An arginine projecting from a helix is the most distinctive residue of this site, met by both chains of the starting antibody Fv. It belongs to the target, a carrier domain-containing protein from Actinosynnema sp. ALI-1.44.

Target sequence: MGRRQDDSTIRQVIADVLGVESVSMSDNPFDLGLTSIQAIRICARIRHDLSLDPAPECLLGSATVAGFVATVRGRG

Starting Fv: VH: QVQLVQSGAEVKKPGSSVKVSCKASGGTDNDYAISWVRQAPGQGLEWMGGIVPIFDITNYAQKFQGRVTITADESTSTAYMELSSLRSEDTAVYYCARSDLWYSYLEFWGQGTLVTVSS VL: DIQMTQSPSSLSASVGDRVTITCRASQSIRNELNWYQQKPGKAPKLLIYAASNLQSGVPSRFSGSGSGTDFTLTISSLQPEDFATYYCQQDDLFPFTFGQGTKVEIK

The structures here are predictions, and every change in binding is a computational model's assessment of them, not a measurement. H: and L: mark the antibody's heavy and light chains, unprefixed residues are the target's, and numbering is sequential along each chain.

That arginine, R41, starts out salt-bridged to L:E32 and L:D91. Nearby, CDR-L3 covers T35, I37 and I40, while CDR-H2 lies over I40, C43, A44 and P56. Each step makes its swaps on the baseline, meaning the best design so far.

The first swap is H:S104T, at a CDR-H3 serine that hydrogen-bonds to R41. It is predicted to be neutral. Threonine makes the same bond, and its extra methyl apparently adds little, so the serine stays.

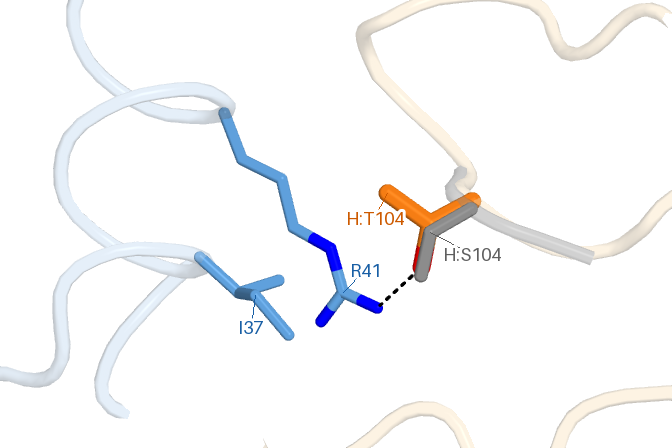
H:S104T beside I37 and R41, with the old side chain gray, the new one orange and target residues blue. Each close-up shows one of several predicted models, with close polar atoms joined by dashes; some don't hold up in repeat predictions, and the text doesn't count them.

H:F55W replaces the CDR-H2 phenylalanine resting against I40, C43, A44 and P56. The modelled interaction gets stronger, and this becomes the baseline. Tryptophan keeps those contacts, reaches R47 and hydrogen-bonds to the backbone of P54. Elsewhere, H:L101 picks up I40, and H:W102 trades the target's H48 for V17 and R41. The indole probably suits this mostly nonpolar patch because it combines a broader ring with an NH donor.

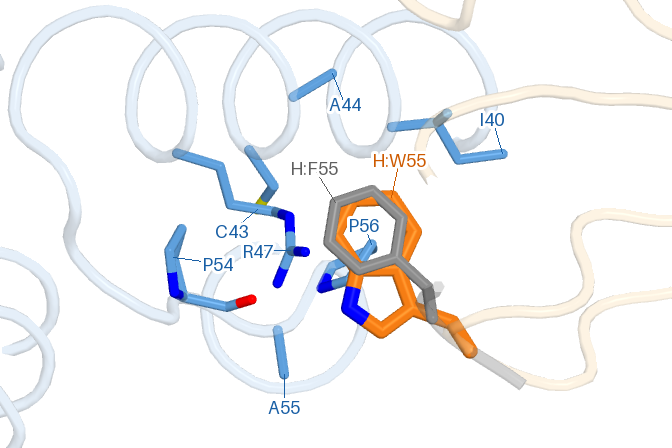
H:F55W among I40, C43, A44, R47, P54 and P56.

In the same loop, H:I57F changes an isoleucine that contacts I40 and P56. Predicted binding is about the same, and the swap is dropped. The ring additionally reaches S36, E57 and L60, while H:W55 gains A55 and L:F94 gains S36. The contacts don't explain why this wider footprint brings no benefit.

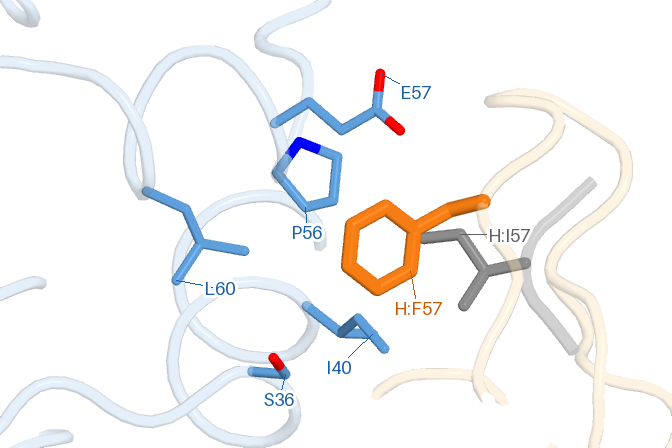
H:I57F with S36, I40, P56, E57 and L60.

L:D92V/L:F94Y alters CDR-L3, where the aspartate only grazes I37 and the phenylalanine sits against I37 and I40. The pair is predicted to be neutral, leaving the baseline as it is. Valine remains just as peripheral, and tyrosine holds I37 but loses I40. An aromatic ring on I37 may be enough, though the swaps could also offset each other.

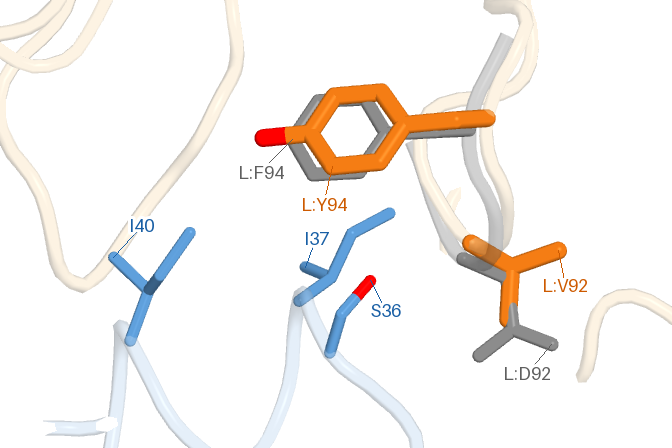
L:D92V/L:F94Y near S36, I37 and I40.

H:Y103F removes the hydroxyl from a CDR-H3 tyrosine with no consistent target contact. Expected affinity hardly moves, so tyrosine stays. Phenylalanine meets I40 and its backbone hydrogen-bonds to R41, but H:W55 loses R47, H:L101 loses I40 and H:W102 loses V17. The gains and losses plausibly cancel.

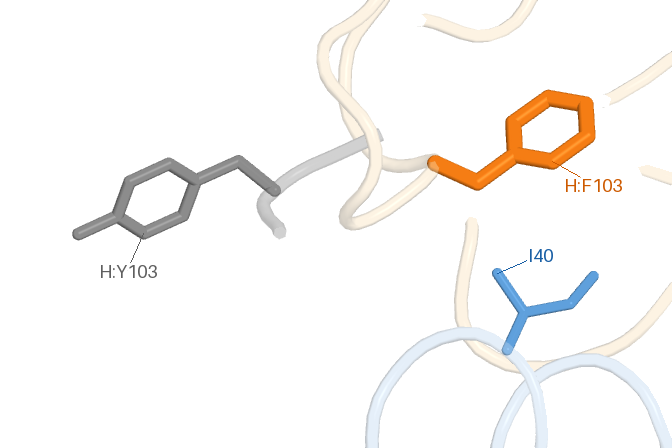
H:Y103F beside I40, with the old binder laid onto the new pose.

H:I54D puts an acid in place of a CDR-H2 isoleucine that leans on R47. This is predicted to diminish binding and is not kept. Aspartate does form a salt bridge with R47, while H:W102 loses its contacts with V17 and R41. A likely explanation is that the ion pair fails to repay the lost nonpolar contact and the cost of stripping water from a carboxylate.

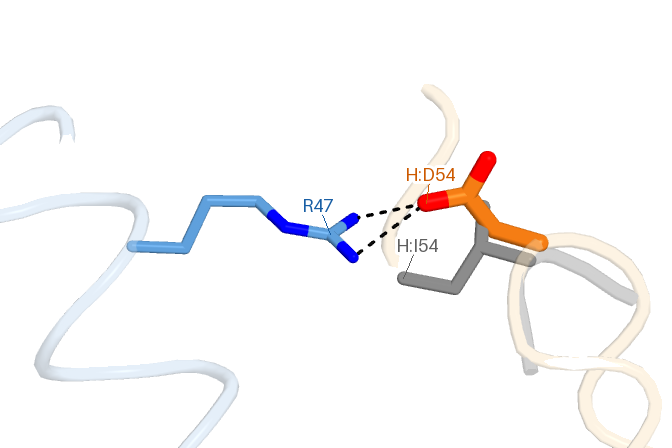
H:I54D next to R47.

H:I54V shortens that same isoleucine against R47 by one carbon. The modelled interaction is essentially unchanged, and the baseline stands. Valine only brushes R47, and H:L101 comes away from I40. Since loosening the R47 contact costs so little, the aspartate's problem may lie more in its charge than in its size.

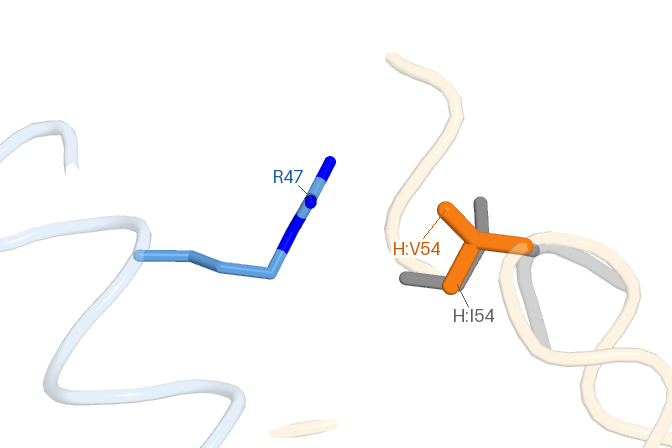
H:I54V next to R47.

L:D92T revisits the aspartate at the fringe of I37. The swap is predicted to be neutral and is left behind. Threonine skims T35 and I37, and H:W55 loses R47. This side chain seems too marginal to the interface for its charge to matter much.

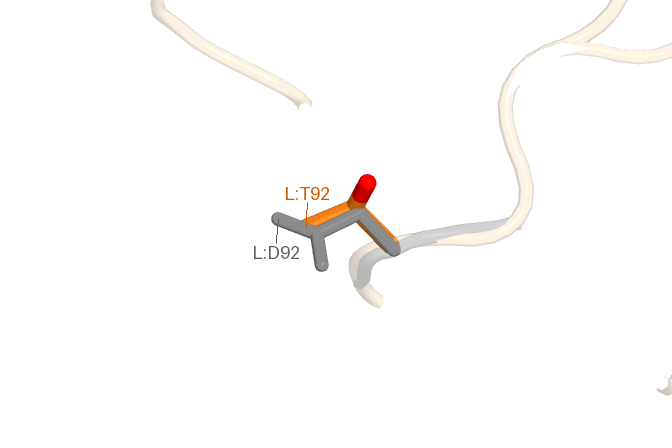
L:D92T, with no target residue close enough to be drawn.

With H:S104K, the serine hydrogen-bonded to R41 becomes a long, positive residue. Computed binding stays about level, so serine is retained. Lysine lies along R41 without the hydrogen bond. H:Y103 now touches I40 and bonds to R41 through its backbone, and H:W102 exchanges V17 for the target's H48, while H:W55 loses R47 and H:L101 loses I40. The loop's rearranged contacts may make up for the missing bond.

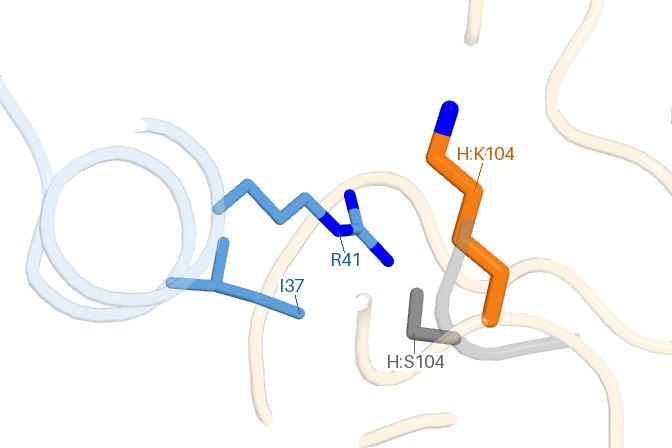
H:S104K beside I37 and R41.

L:L93N/L:F94I changes the leucine on T35 together with the phenylalanine on I37 and I40. The modelled interaction gets weaker, and neither swap is carried forward. Asparagine makes only glancing contact with T35 and I37, and isoleucine keeps I37 alone. Also gone are the H:W55 bond to P54, the H:L101 contact with I40 and the L:E32 salt bridge to R41. Less nonpolar bulk here may unsettle the wider interface, but the blame can't be assigned to either swap.

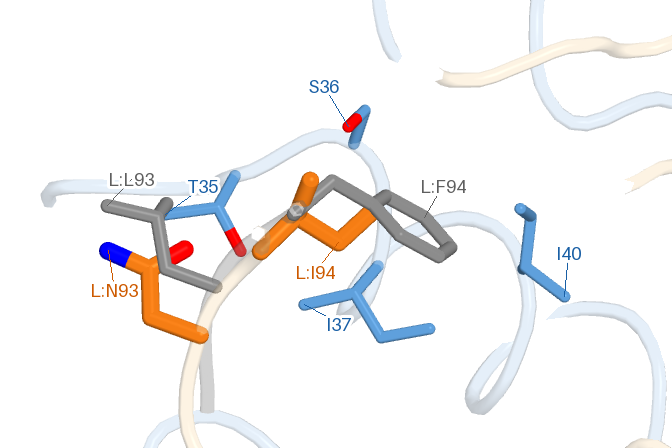
L:L93N/L:F94I with T35, S36, I37 and I40.

H:W55Y exchanges the tryptophan that covers I40, C43, A44, R47 and P56 and bonds to the P54 backbone. It is expected to reduce affinity sharply, so tryptophan remains. Tyrosine rests only on I40 and P56, its hydrogen bond goes to the A44 backbone instead, and H:I54 loses R47. Ring size alone seems an incomplete explanation, since phenylalanine reaches C43 and A44. Accommodating the hydroxyl may pull the ring off that surface.

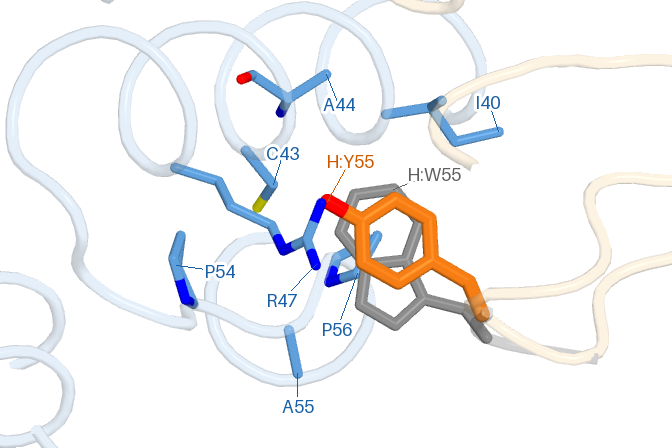
H:W55Y among I40, C43, A44, R47, P54 and P56.

H:D31E/L:R30Y involves a CDR-H1 aspartate that touches and salt-bridges R47, and a CDR-L1 arginine loosely near V17, L18, G19 and Q38. The combination is predicted to be deleterious and is discarded. Glutamate preserves the interactions with R47, but tyrosine finds no stable partner and H:W55 loses R47. Either the longer acid or the removal of the light-chain arginine could be responsible.

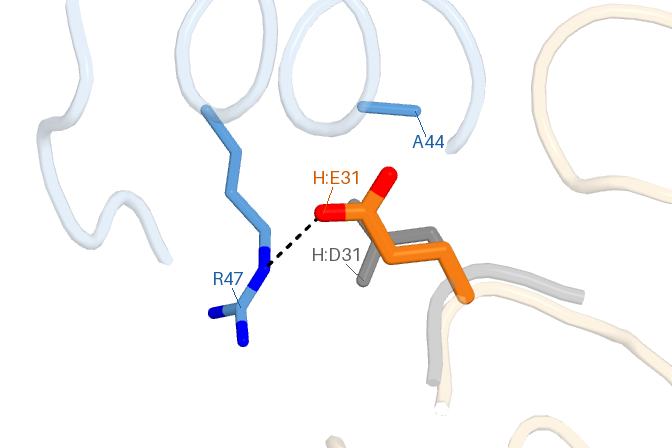
H:D31E beside A44 and R47.

H:W102E/L:E32Y replaces a CDR-H3 tryptophan lying against V13, V17, R41 and R45, plus the CDR-L1 glutamate salt-bridged to R41. Together they are predicted to boost binding, and both join H:F55W in the baseline. H:E102 contacts A44 and R45 and forms a salt bridge with the latter, while L:Y32 lies against R41. In effect, an acid moves from one target arginine to another. That may help because R41 still has L:D91 as a counter-charge, although neither swap is tested alone.

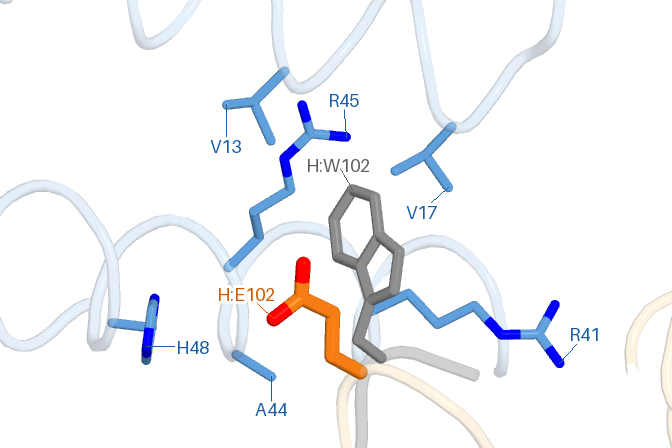
H:W102E with target residues V13, V17, R41, A44, R45 and H48.

H:D31E/L:D92G lengthens the aspartate paired with R47 and removes the side chain of the one grazing I37 and R41. The modelled interaction gets far weaker, and the baseline is unchanged. No reliable bound arrangement emerges, so there are no new contacts to interpret. Glycine might make CDR-L3 too flexible, where valine and threonine are tolerated in an earlier baseline, but H:D31E may also contribute.

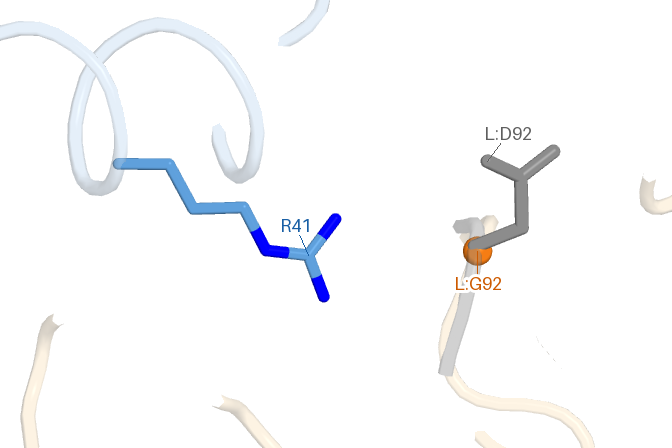
L:D92G near R41, with the variant laid onto the earlier design's pose.

L:L93Q puts an amide where leucine touches T35. The swap is predicted to be neutral and is not adopted. Glutamine leaves T35 and just brushes I37, while L:R30 no longer sits close to the like-charged R41. Relief of that repulsion may balance the lost contact, or the leucine may simply contribute little.

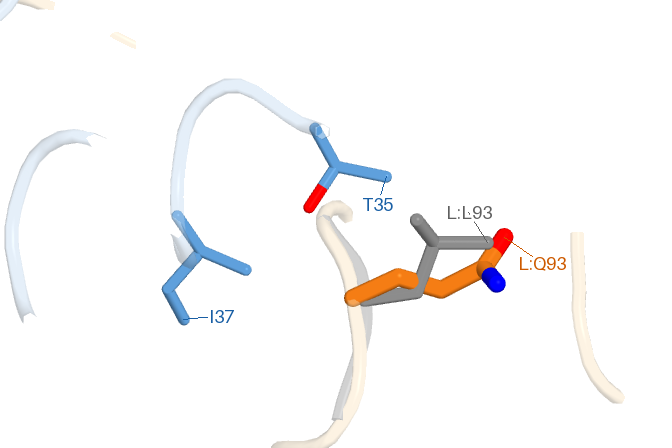
L:L93Q beside T35 and I37.

The best design overall is therefore H:F55W/H:W102E/L:E32Y. Its interface is confidently modelled, and it is predicted to bind far more strongly than the starting Fv.

Final Fv: VH: QVQLVQSGAEVKKPGSSVKVSCKASGGTDNDYAISWVRQAPGQGLEWMGGIVPIWDITNYAQKFQGRVTITADESTSTAYMELSSLRSEDTAVYYCARSDLEYSYLEFWGQGTLVTVSS VL: DIQMTQSPSSLSASVGDRVTITCRASQSIRNYLNWYQQKPGKAPKLLIYAASNLQSGVPSRFSGSGSGTDFTLTISSLQPEDFATYYCQQDDLFPFTFGQGTKVEIK

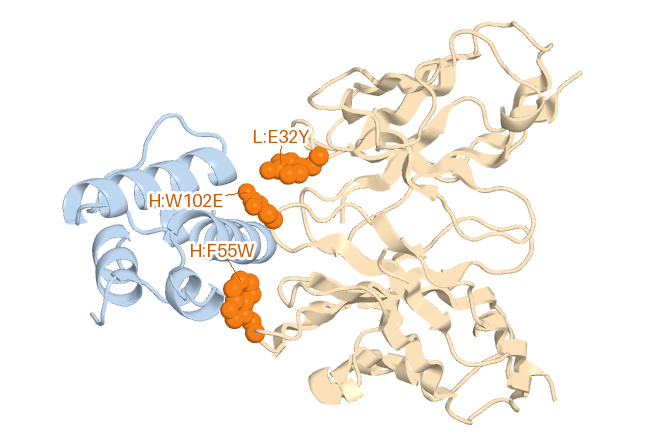
The whole final complex, target pale blue and binder pale orange, with the side chains changed by H:F55W/H:W102E/L:E32Y as orange spheres.

For this target, the predictions favor a binder that covers the nonpolar surface and offers acids to the surrounding arginines. The clearest preference is H:W55, which spans I40, C43, A44 and P56 and bonds to the P54 backbone, flanked by nonpolar H:I54 and H:I57. H:L101 covers A44, and the aromatic rings of L:F94 and L:F96 cover I37. The favored arrangement pairs H:D31 with R47, H:E102 with R45 and L:D91 with R41, adding the ring of L:Y32 against R41. H:E102 and L:Y32 are supported only as a pair.

The predictions argue against tyrosine in place of H:W55, aspartate in place of H:I54, and the combinations L:L93N/L:F94I, H:D31E/L:R30Y and especially H:D31E/L:D92G. The single swaps tried at H:I57, H:Y103, H:S104, L:D92 and L:L93 are tolerated without gain. An extra contact or salt bridge does not by itself raise predicted affinity, so check what the rest of the interface gives up for it.